The binder, a nanobody, covers a surface made mostly of loops on a CHC2 zinc finger domain-containing protein from *Anaerotruncus massiliensis*. Lysines, small polar residues and aromatic side chains all lie on this face. The structures and binding effects that follow are plausible, but all are computed rather than measured.

Target sequence: MNQNDRLLDELRGYLPEYMAQKRMVVGRGKKLIRCINPQHSDSTPSMSYYPKTKKLHCFGCGATYDLFDVIRMDYPDCDSFPRQVKKACELFGVPFPEDFGRDPAASPAPRAGARAAAPA

Starting nanobody: QVQLQESGGGLVQAGGSLRLSCAASGSISSDDTMGWYRQAPGKQREFVAISIGGQRTYAGSVKGRFTISRDNAKNTVYLQMNSLEPEDTAVYYCNVFIDEEHYWGQGTQVTVSA

Predicted structure:
Amino acid sequence: MNQNDRLLDELRGYLPEYMAQKRMVVGRGKKLIRCINPQHSDSTPSMSYYPKTKKLHCFGCGATYDLFDVIRMDYPDCDSFPRQVKKACELFGVPFPEDFGRDPAASPAPRAGARAAAPA
Amino acid sequence: QVQLQESGGGLVQAGGSLRLSCAASGSISSDDTMGWYRQAPGKQREFVAISIGGQRTYAGSVKGRFTISRDNAKNTVYLQMNSLEPEDTAVYYCNVFIDEEHYWGQGTQVTVSA
């Protein structure tokens, strides 16, 4: 695992703390919150954090979100992945690499938080 | 690999009750989520109820009428459906969520006549 992959992995692990700062405390699949998907109108708590993928998952609509997805939703000016990563570094006091996105050994972040369609 | 077998569906008059059962084969932890979804004709599959770690949560449309219960020793989840309405007519699917993946049963038809 290269340095940028370690950075991204560390940052994604802050998702529960980020959600707690939003007053939406999540647990490891055992405490549900209301889904943050704006297209999911039911307010029944159905979303939780899953540490294997470091994502929120909604049992109601099937949506998933990692830390960077939620930052994009909350900070519209963070409209690129490097901006989302930089914002996460600022929020959690982690140094942001000056050459982020130029390291050829770094794995580009997957398209995290792509909304899954509900199963048919 | 998990296999799910639903039972208990059928035809019932409005205001009536049914109890669905789903037996899972394979390794299920008490911390894994078991639950029920449904799909009405021409609609997308929707959440009904889940059980995880003794916590139970319901879709708003069924809260107060449906009760999920779970027998962890038998790897079985139940759905008690009371005060059934024609709008509850659907194929009901058992679901387990293990290692962050969904596993589905074949479905059982519930039909509520006016």
């Amino acid at each position: 695992m290269n340095q940028n992959d370690r950075l991204l992995d560390e940052l994604r692990g802050y998702l529960p703390e980020y959600m707690a700062q939003k007053r939406m405390v999540v647990g490891r699949g055992k405490k549900l919150i209301r889904c943050i998907n704006p297209q999911h109108s039911d307010s029944t708590p159905s979303m939780s954090y899953y540490p294997k993928t470091k994502k929120l998952h909604c049992f109601g609509c099937g949506a998933t979100y990692d830390l960077f997805d939620v930052i994009r939703m909350d900070y519209p000016d963070c409209d690129s992945f490097p901006r989302q990563v930089k914002k996460a570094c600022e929020l959690f006091g982690v140094p942001f690499p000056e050459d982020f996105g130029r390291d050829p050994a770094a794995s580009p972040a997957p398209r995290a938080g792509a909304r899954a369609a509900a199963p048919a | 690999q998990v296999q799910l077998q639903e039972s208990g569906g059928g035809l019932v008059q409005a205001g009536g009750s049914l109890r669905l059962s789903c037996a899972a084969s394979g390794s299920i932890s008490s911390d894994d989520t078991m639950g029920w979804y449904r799909q009405a004709p021409g609609k997308q599959r929707e959440f009904v109820a889940i059980s995880i770690g003794g916590q139970r949560t319901y879709a708003g449309s069924v809260k107060g009428r449906f009760t999920i219960s779970r027998d962890n020793a038998k790897n079985t989840v139940y759905l008690q459906m009371n005060s059934l309405e024609p709008e509850d007519t659907a194929v009901y699917y058992c679901n387990v969520f293990i290692d962050e993946e969904h596993y589905w049963g074949q479905g059982t038809q519930v039909t509520v006549s006016a």

Numbering runs sequentially along each chain, not by an antibody scheme. Mutations are always in the binder, and each trial is compared with the reference, the best design so far.

## Trial 1

A59Y replaces an alanine that grazes target D42. In CDR3, E100R replaces a glutamate that hydrogen-bonds to target K52 and T53, and H102S a histidine bonded to target H57. Predicted affinity turns out much lower. No reliable pose emerges, but arginine beside a target lysine may be repelled.

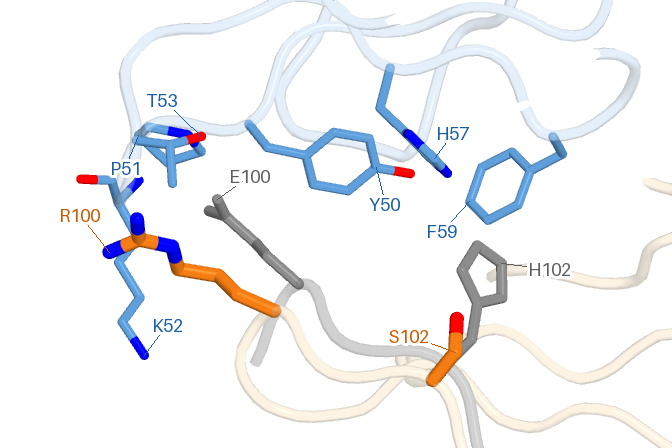
E100R and H102S, overlaid on the earlier pose near target K52, T53 and H57, with old side chains gray, new ones orange and target residues blue. The close-ups each come from a single predicted structure, whose polar contacts are dashed; the description keeps to bonds found in a majority of the models.

## Trial 2

A59S alters the same peripheral alanine, while H102R removes the ring lying between target H57 and F59. The prediction is reduced binding. The complex is uncertain, though a flexible arginine may substitute poorly for a ring that both packs and hydrogen-bonds.

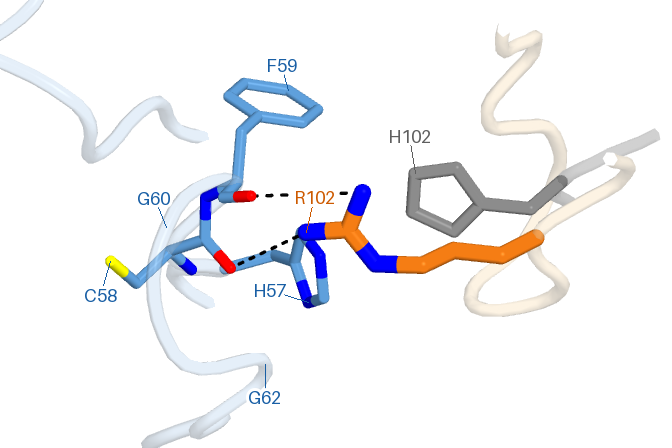
H102R near target H57 and F59.

## Trial 3

I50Y enlarges a CDR2 residue resting on target F59, and E100L removes the carboxylate facing target K52 and T53. In the model, the pair seems to hurt binding badly. The binder cannot be placed reliably; crowding and lost hydrogen bonds are both possible causes.

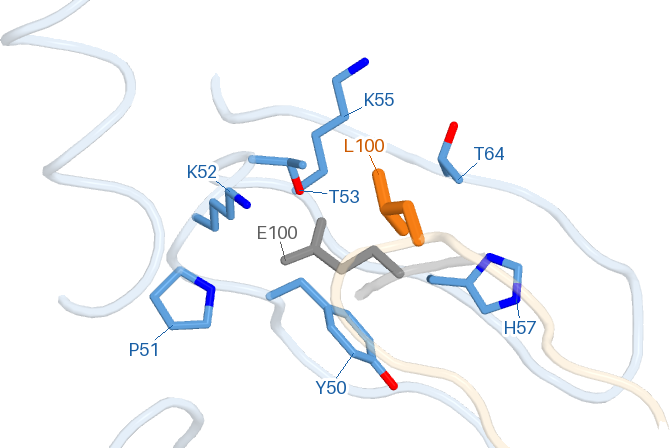
E100L near target Y50, K52 and T53.

## Trial 4

I50S and I52L change the CDR2 isoleucines that contact target F59 and G29, respectively. The predicted outlook is strongly negative. With no dependable pose, one can only suggest that serine leaves the hydrophobic F59 ring poorly covered.

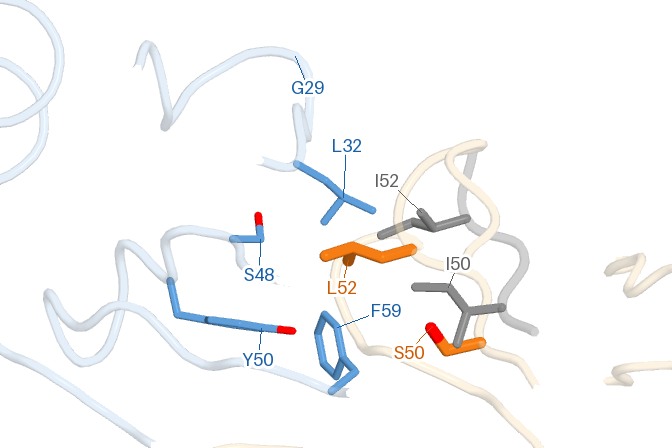
I50S and I52L near target G29, L32 and F59.

## Trial 5

I52Y changes the residue against target G29, T57L one that touches target L32 and bonds to the P45 backbone, and D99F one skimming target K52. Once they are made, the modelled interaction is undermined. The geometry is unresolved, but leucine lacks threonine's hydrogen-bonding hydroxyl.

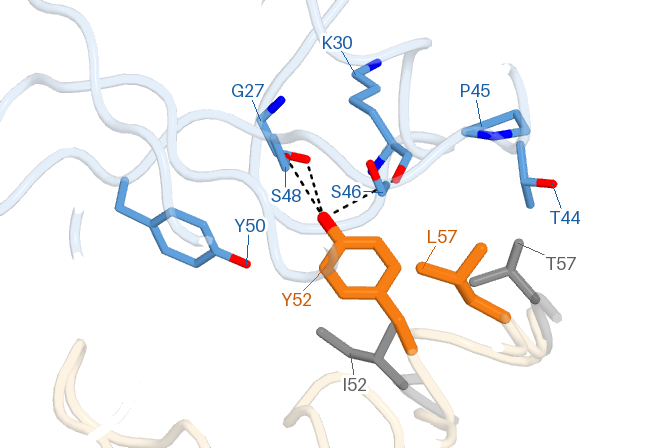
I52Y and T57L near target K30, P45 and Y50.

## Trial 6

T57S trims the threonine beside target L32 and P45. F97S removes a ring lying against target Y50, H57 and F59, and E100M replaces the glutamate bonded to target T53. With these introduced, the predicted interaction weakens. No trustworthy structure results, although serine could hardly fill the ring's space.

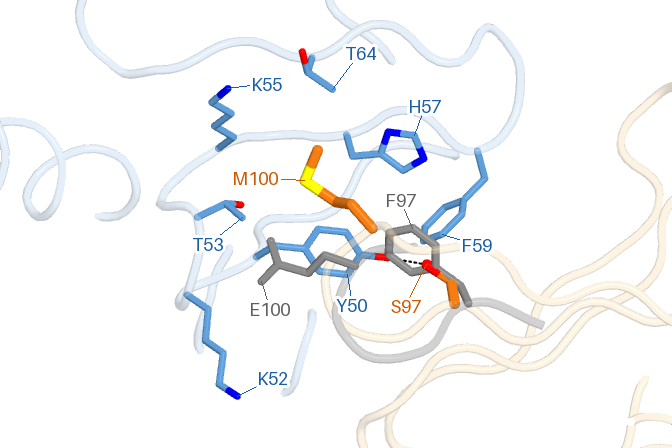
F97S and E100M near target Y50, T53, H57 and F59.

## Trial 7

D31S removes CDR1's salt bridge to target K30, and I50T shortens the residue on target F59. Computed affinity comes out lower. The pose is doubtful, but a smaller, more polar residue again plausibly suits F59 poorly.

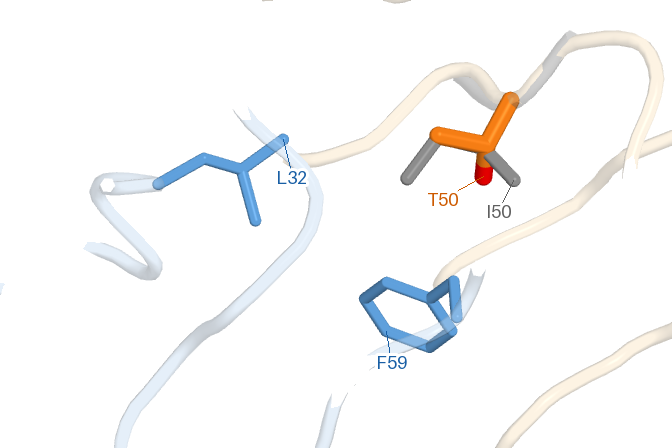
I50T near target L32 and F59.

## Trial 8

Y58S changes a residue whose backbone bonds to target T44, and D99I one that only brushes target K52. The prediction is essentially no effect on binding. Binder S58 keeps the backbone bond, which needs no particular side chain, and I99 grazes target T53. Binder E100 loses its contacts with target Y50 and K52, perhaps offset as binder T33 and I52 reach Y50. The reference stands.

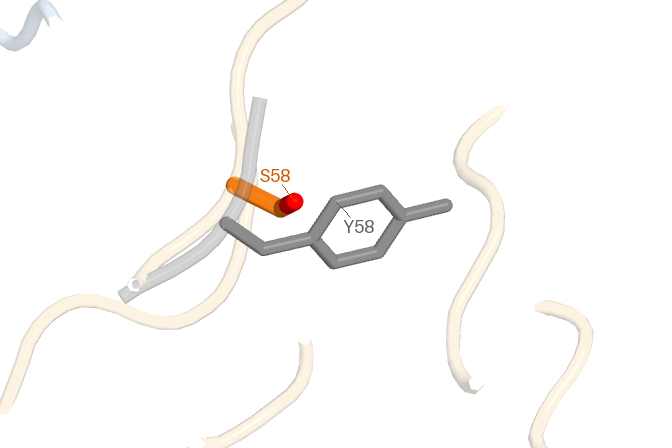
Y58S, with no target residue close enough to draw.

## Trial 9

T57S removes a methyl group from the residue beside target L32 and P45, and F97Y adds a hydroxyl to the ring against target Y50, H57 and F59. The pair seems to help predicted binding and becomes the reference.

Binder Y97 keeps the same partners. Binder S57 retains the P45 bond, adds one to target T44 and touches S46, while binder I50 and I52 now meet target L32. Serine may nestle closer to this polar loop, though neither mutation is tested alone.

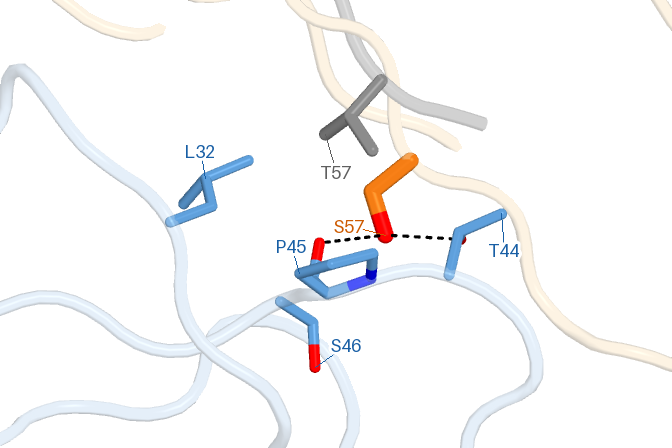
T57S near target L32, T44, P45 and S46.

## Trial 10

T33D alters a contact with target F59, S57N the serine bonded to target T44 and P45, and D99K a residue at the edge of target K52. The computed outlook is neutral, leaving the reference in place. The pose shifts: binder D33 bonds to target Y50, N57 keeps the P45 bond, K99 makes no lasting contact, and E100 pairs with target K55. These gains may balance the lost bonds to target T44.

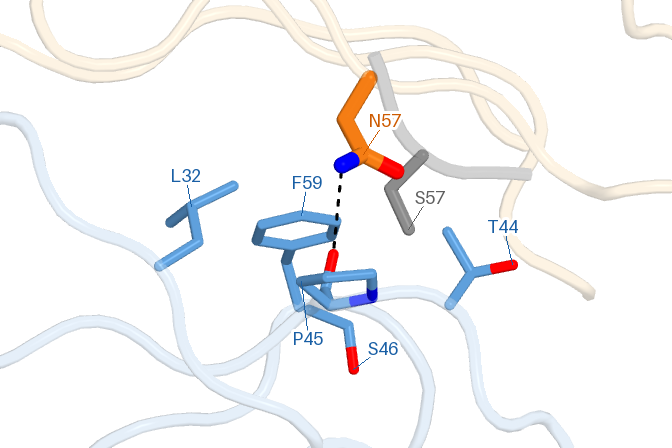
S57N near target L32, P45 and F59.

## Trial 11

D31S gives up the salt bridge to target K30, and G53L adds a side chain where CDR2 has no stable contact. Once both are made, the modelled interaction is strengthened, and both are carried forward. Binder S31 only grazes K30, but L53 lies against it. A lysine's long hydrocarbon stem offers hydrophobic surface, which may more than repay the lost charge pair.

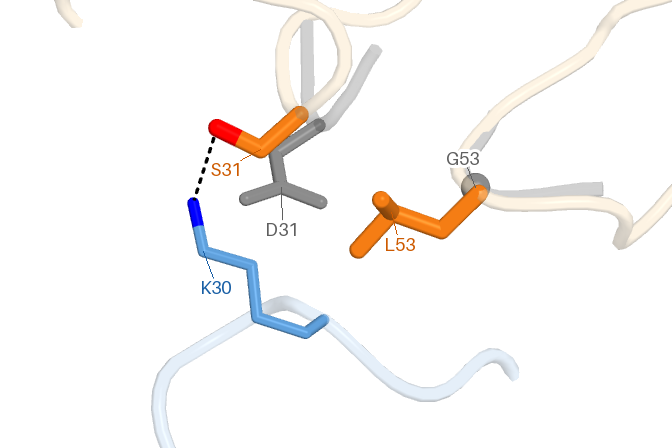
D31S and G53L near target K30.

## Trial 12

S31D restores aspartate where serine skims target K30. T33V and I52L alter residues resting on target F59 and L32, respectively. With these introduced, the predicted interaction strengthens, giving a new reference.

The salt bridge returns, binder V33 stays on F59, and L52 touches both K30 and L32. Probably the lysine benefits from being held by both charge and packing, and valine suits the nonpolar ring, but the contributions cannot be separated.

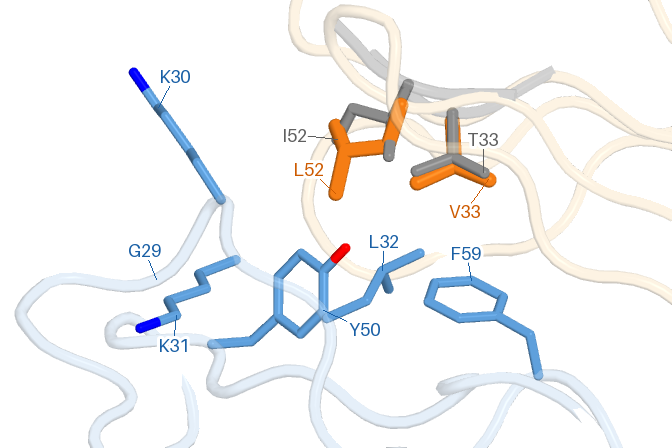
I52L and T33V near target K30, L32 and F59.

## Trial 13

S57N and Y58N change residues bonded to the target's S43–P45 loop, and H102N replaces the ring at target H57 and F59. Predicted affinity turns out far lower. Binder N57 keeps only its P45 hydrogen bond, N58 loses its backbone bonds, and N102 disengages. Since N57 appears in a neutral variant earlier, the other losses may matter more.

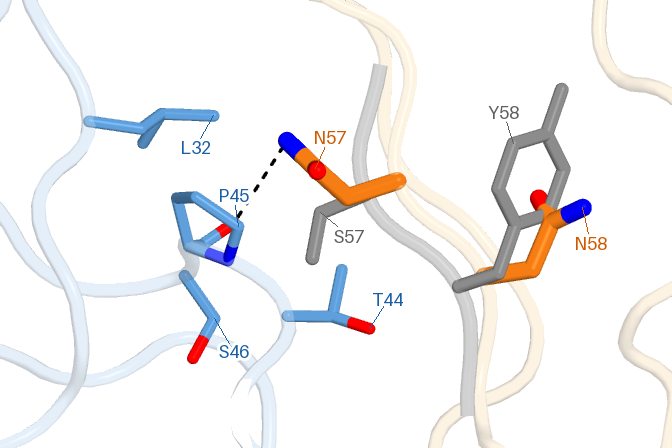
S57N and Y58N near target T44, P45 and S46.

## Trial 14

L52Y enlarges a residue on target K30 and L32, Q55N shortens one bonded to their backbone, and E100Q neutralizes the glutamate at target K52 and T53. The prediction is sharply reduced binding. No credible pose is found; shortened reach, added bulk or lost charge could each contribute.

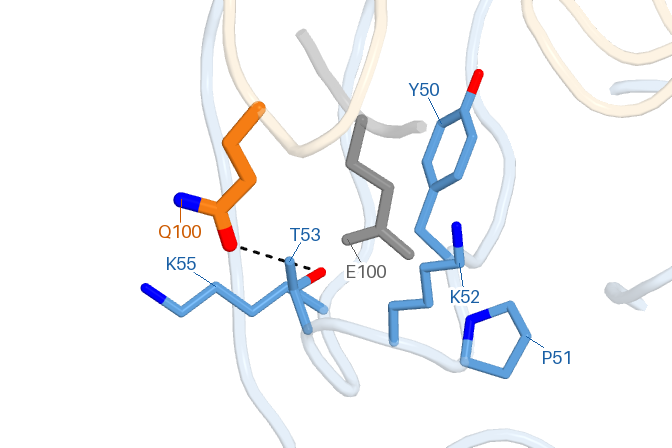
E100Q near target Y50, K52 and T53.

## Trial 15

L53D changes the leucine on target K30, S57L the serine bonded to target T44 and P45, and H102F the histidine bonded to target H57. The set seems to hurt modelled binding severely. The binder's placement is unclear, but the latter two mutations remove side-chain hydrogen bonding.

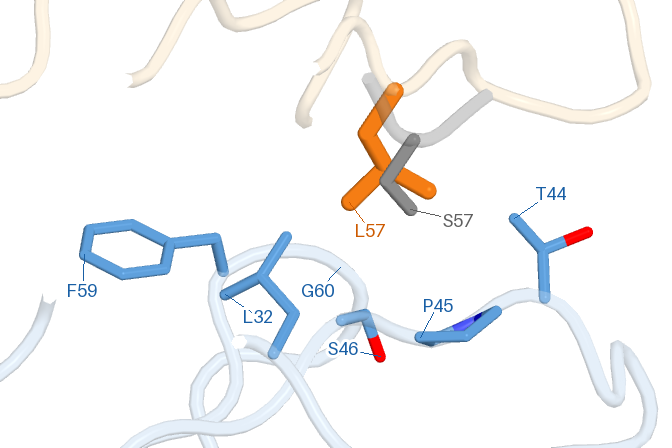
S57L near target T44, P45 and S46.

## Trial 16

D31E lengthens the partner of target K30, Q55L replaces the amide bonded to the target's K30 and L32 backbone, and R56H alters a marginal contact with target T44. The predicted outlook is negative. The salt bridge survives and binder H56 makes no stable contact. Binder L55 still touches L32, but its missing hydrogen bonds are the likeliest cost.

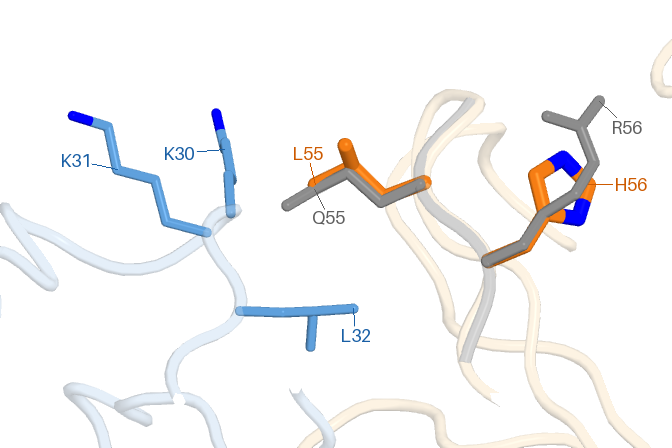
Q55L and R56H near target K30, K31 and L32.

## Trial 17

L52M changes the leucine on target K30 and L32, and S57T returns threonine to the site bonded to target T44 and P45. Once they are made, the computed interaction is undermined. Binder M52 also reaches target K31, but T57 loses the T44 bonds and binder I50 leaves L32. This supports, without proving, a closer fit for serine.

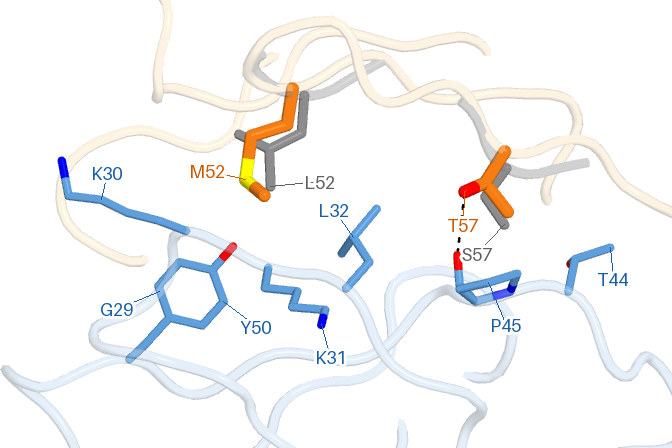
S57T and L52M near target K30, L32, T44 and P45.

## Trial 18

V33K puts a charge in place of the valine on target F59, R56N alters a residue grazing target T44, and S57Y enlarges the serine bonded to T44 and P45. With these introduced, the predicted interaction weakens greatly. No pose is convincing, but tyrosine may be too large for this loop.

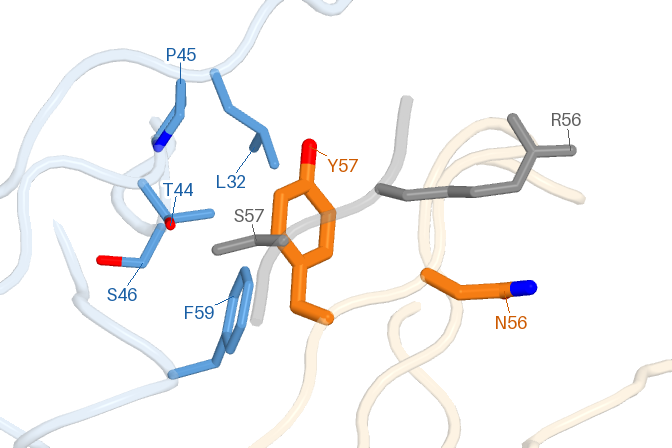
S57Y and R56N near target T44, P45 and S46.

## Trial 19

I50R replaces the isoleucine between target L32 and F59, L52I reverts the leucine on target K30 and L32, and D99L alters a faint contact with target K52. Predicted affinity falls steeply. The structure is uncertain, though burying arginine between hydrophobic residues would be costly.

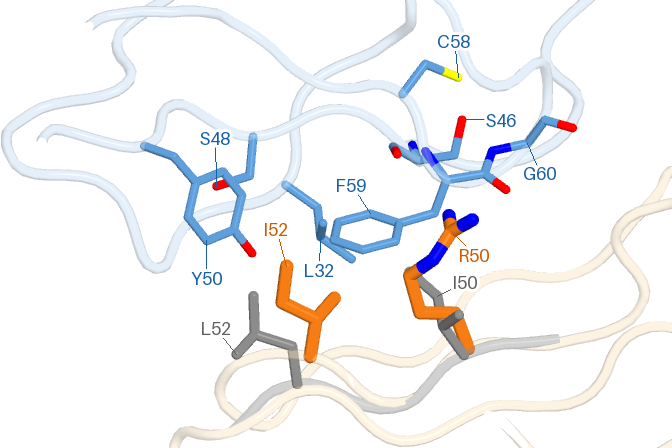
L52I and I50R, overlaid on the earlier pose near target L32 and F59.

## The resulting design

The best design is that of trial 12, which carries T33V, I52L, G53L, T57S and F97Y. It is predicted to bind far better than the start, with moderate confidence in its interface.

Final sequence: QVQLQESGGGLVQAGGSLRLSCAASGSISSDDVMGWYRQAPGKQREFVAISLLGQRSYAGSVKGRFTISRDNAKNTVYLQMNSLEPEDTAVYYCNVYIDEEHYWGQGTQVTVSA

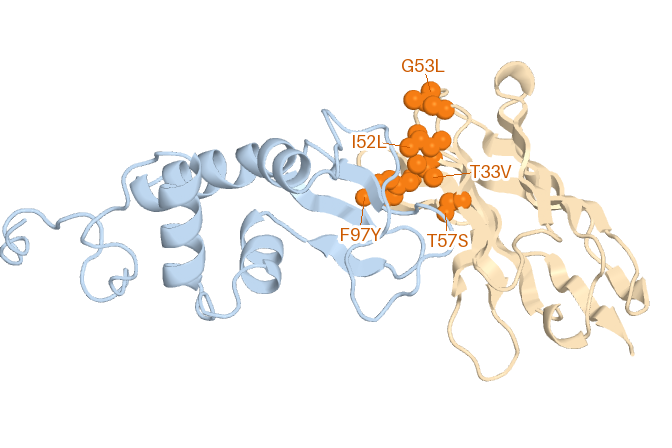
The final complex, with the target pale blue, the binder pale orange and the changed side chains as orange spheres.

## What the target asks of a binder

The predictions favor nonpolar cover for target L32 and F59, supplied by binder V33, F47 and I50, and an aromatic residue at binder position 97 against target Y50, H57 and F59. Target K30 is best met by leucines at binder positions 52 and 53 together with the charge of D31.

Hydrogen bonds surround this core. Binder Q55 reaches the target's K30 and L32 backbone, and Y37 that of F59. A small serine at binder position 57 and the backbone of Y58 engage the target's S43–P45 loop, while binder E100 and H102 hold target K52, T53 and H57.

The predictions disfavor bulky residues at binder position 57, and every variant replacing I50, E100 or H102 fares worse. Binder position 99 appears more permissive. Because mutations always come in groups, these preferences for individual positions remain inferences.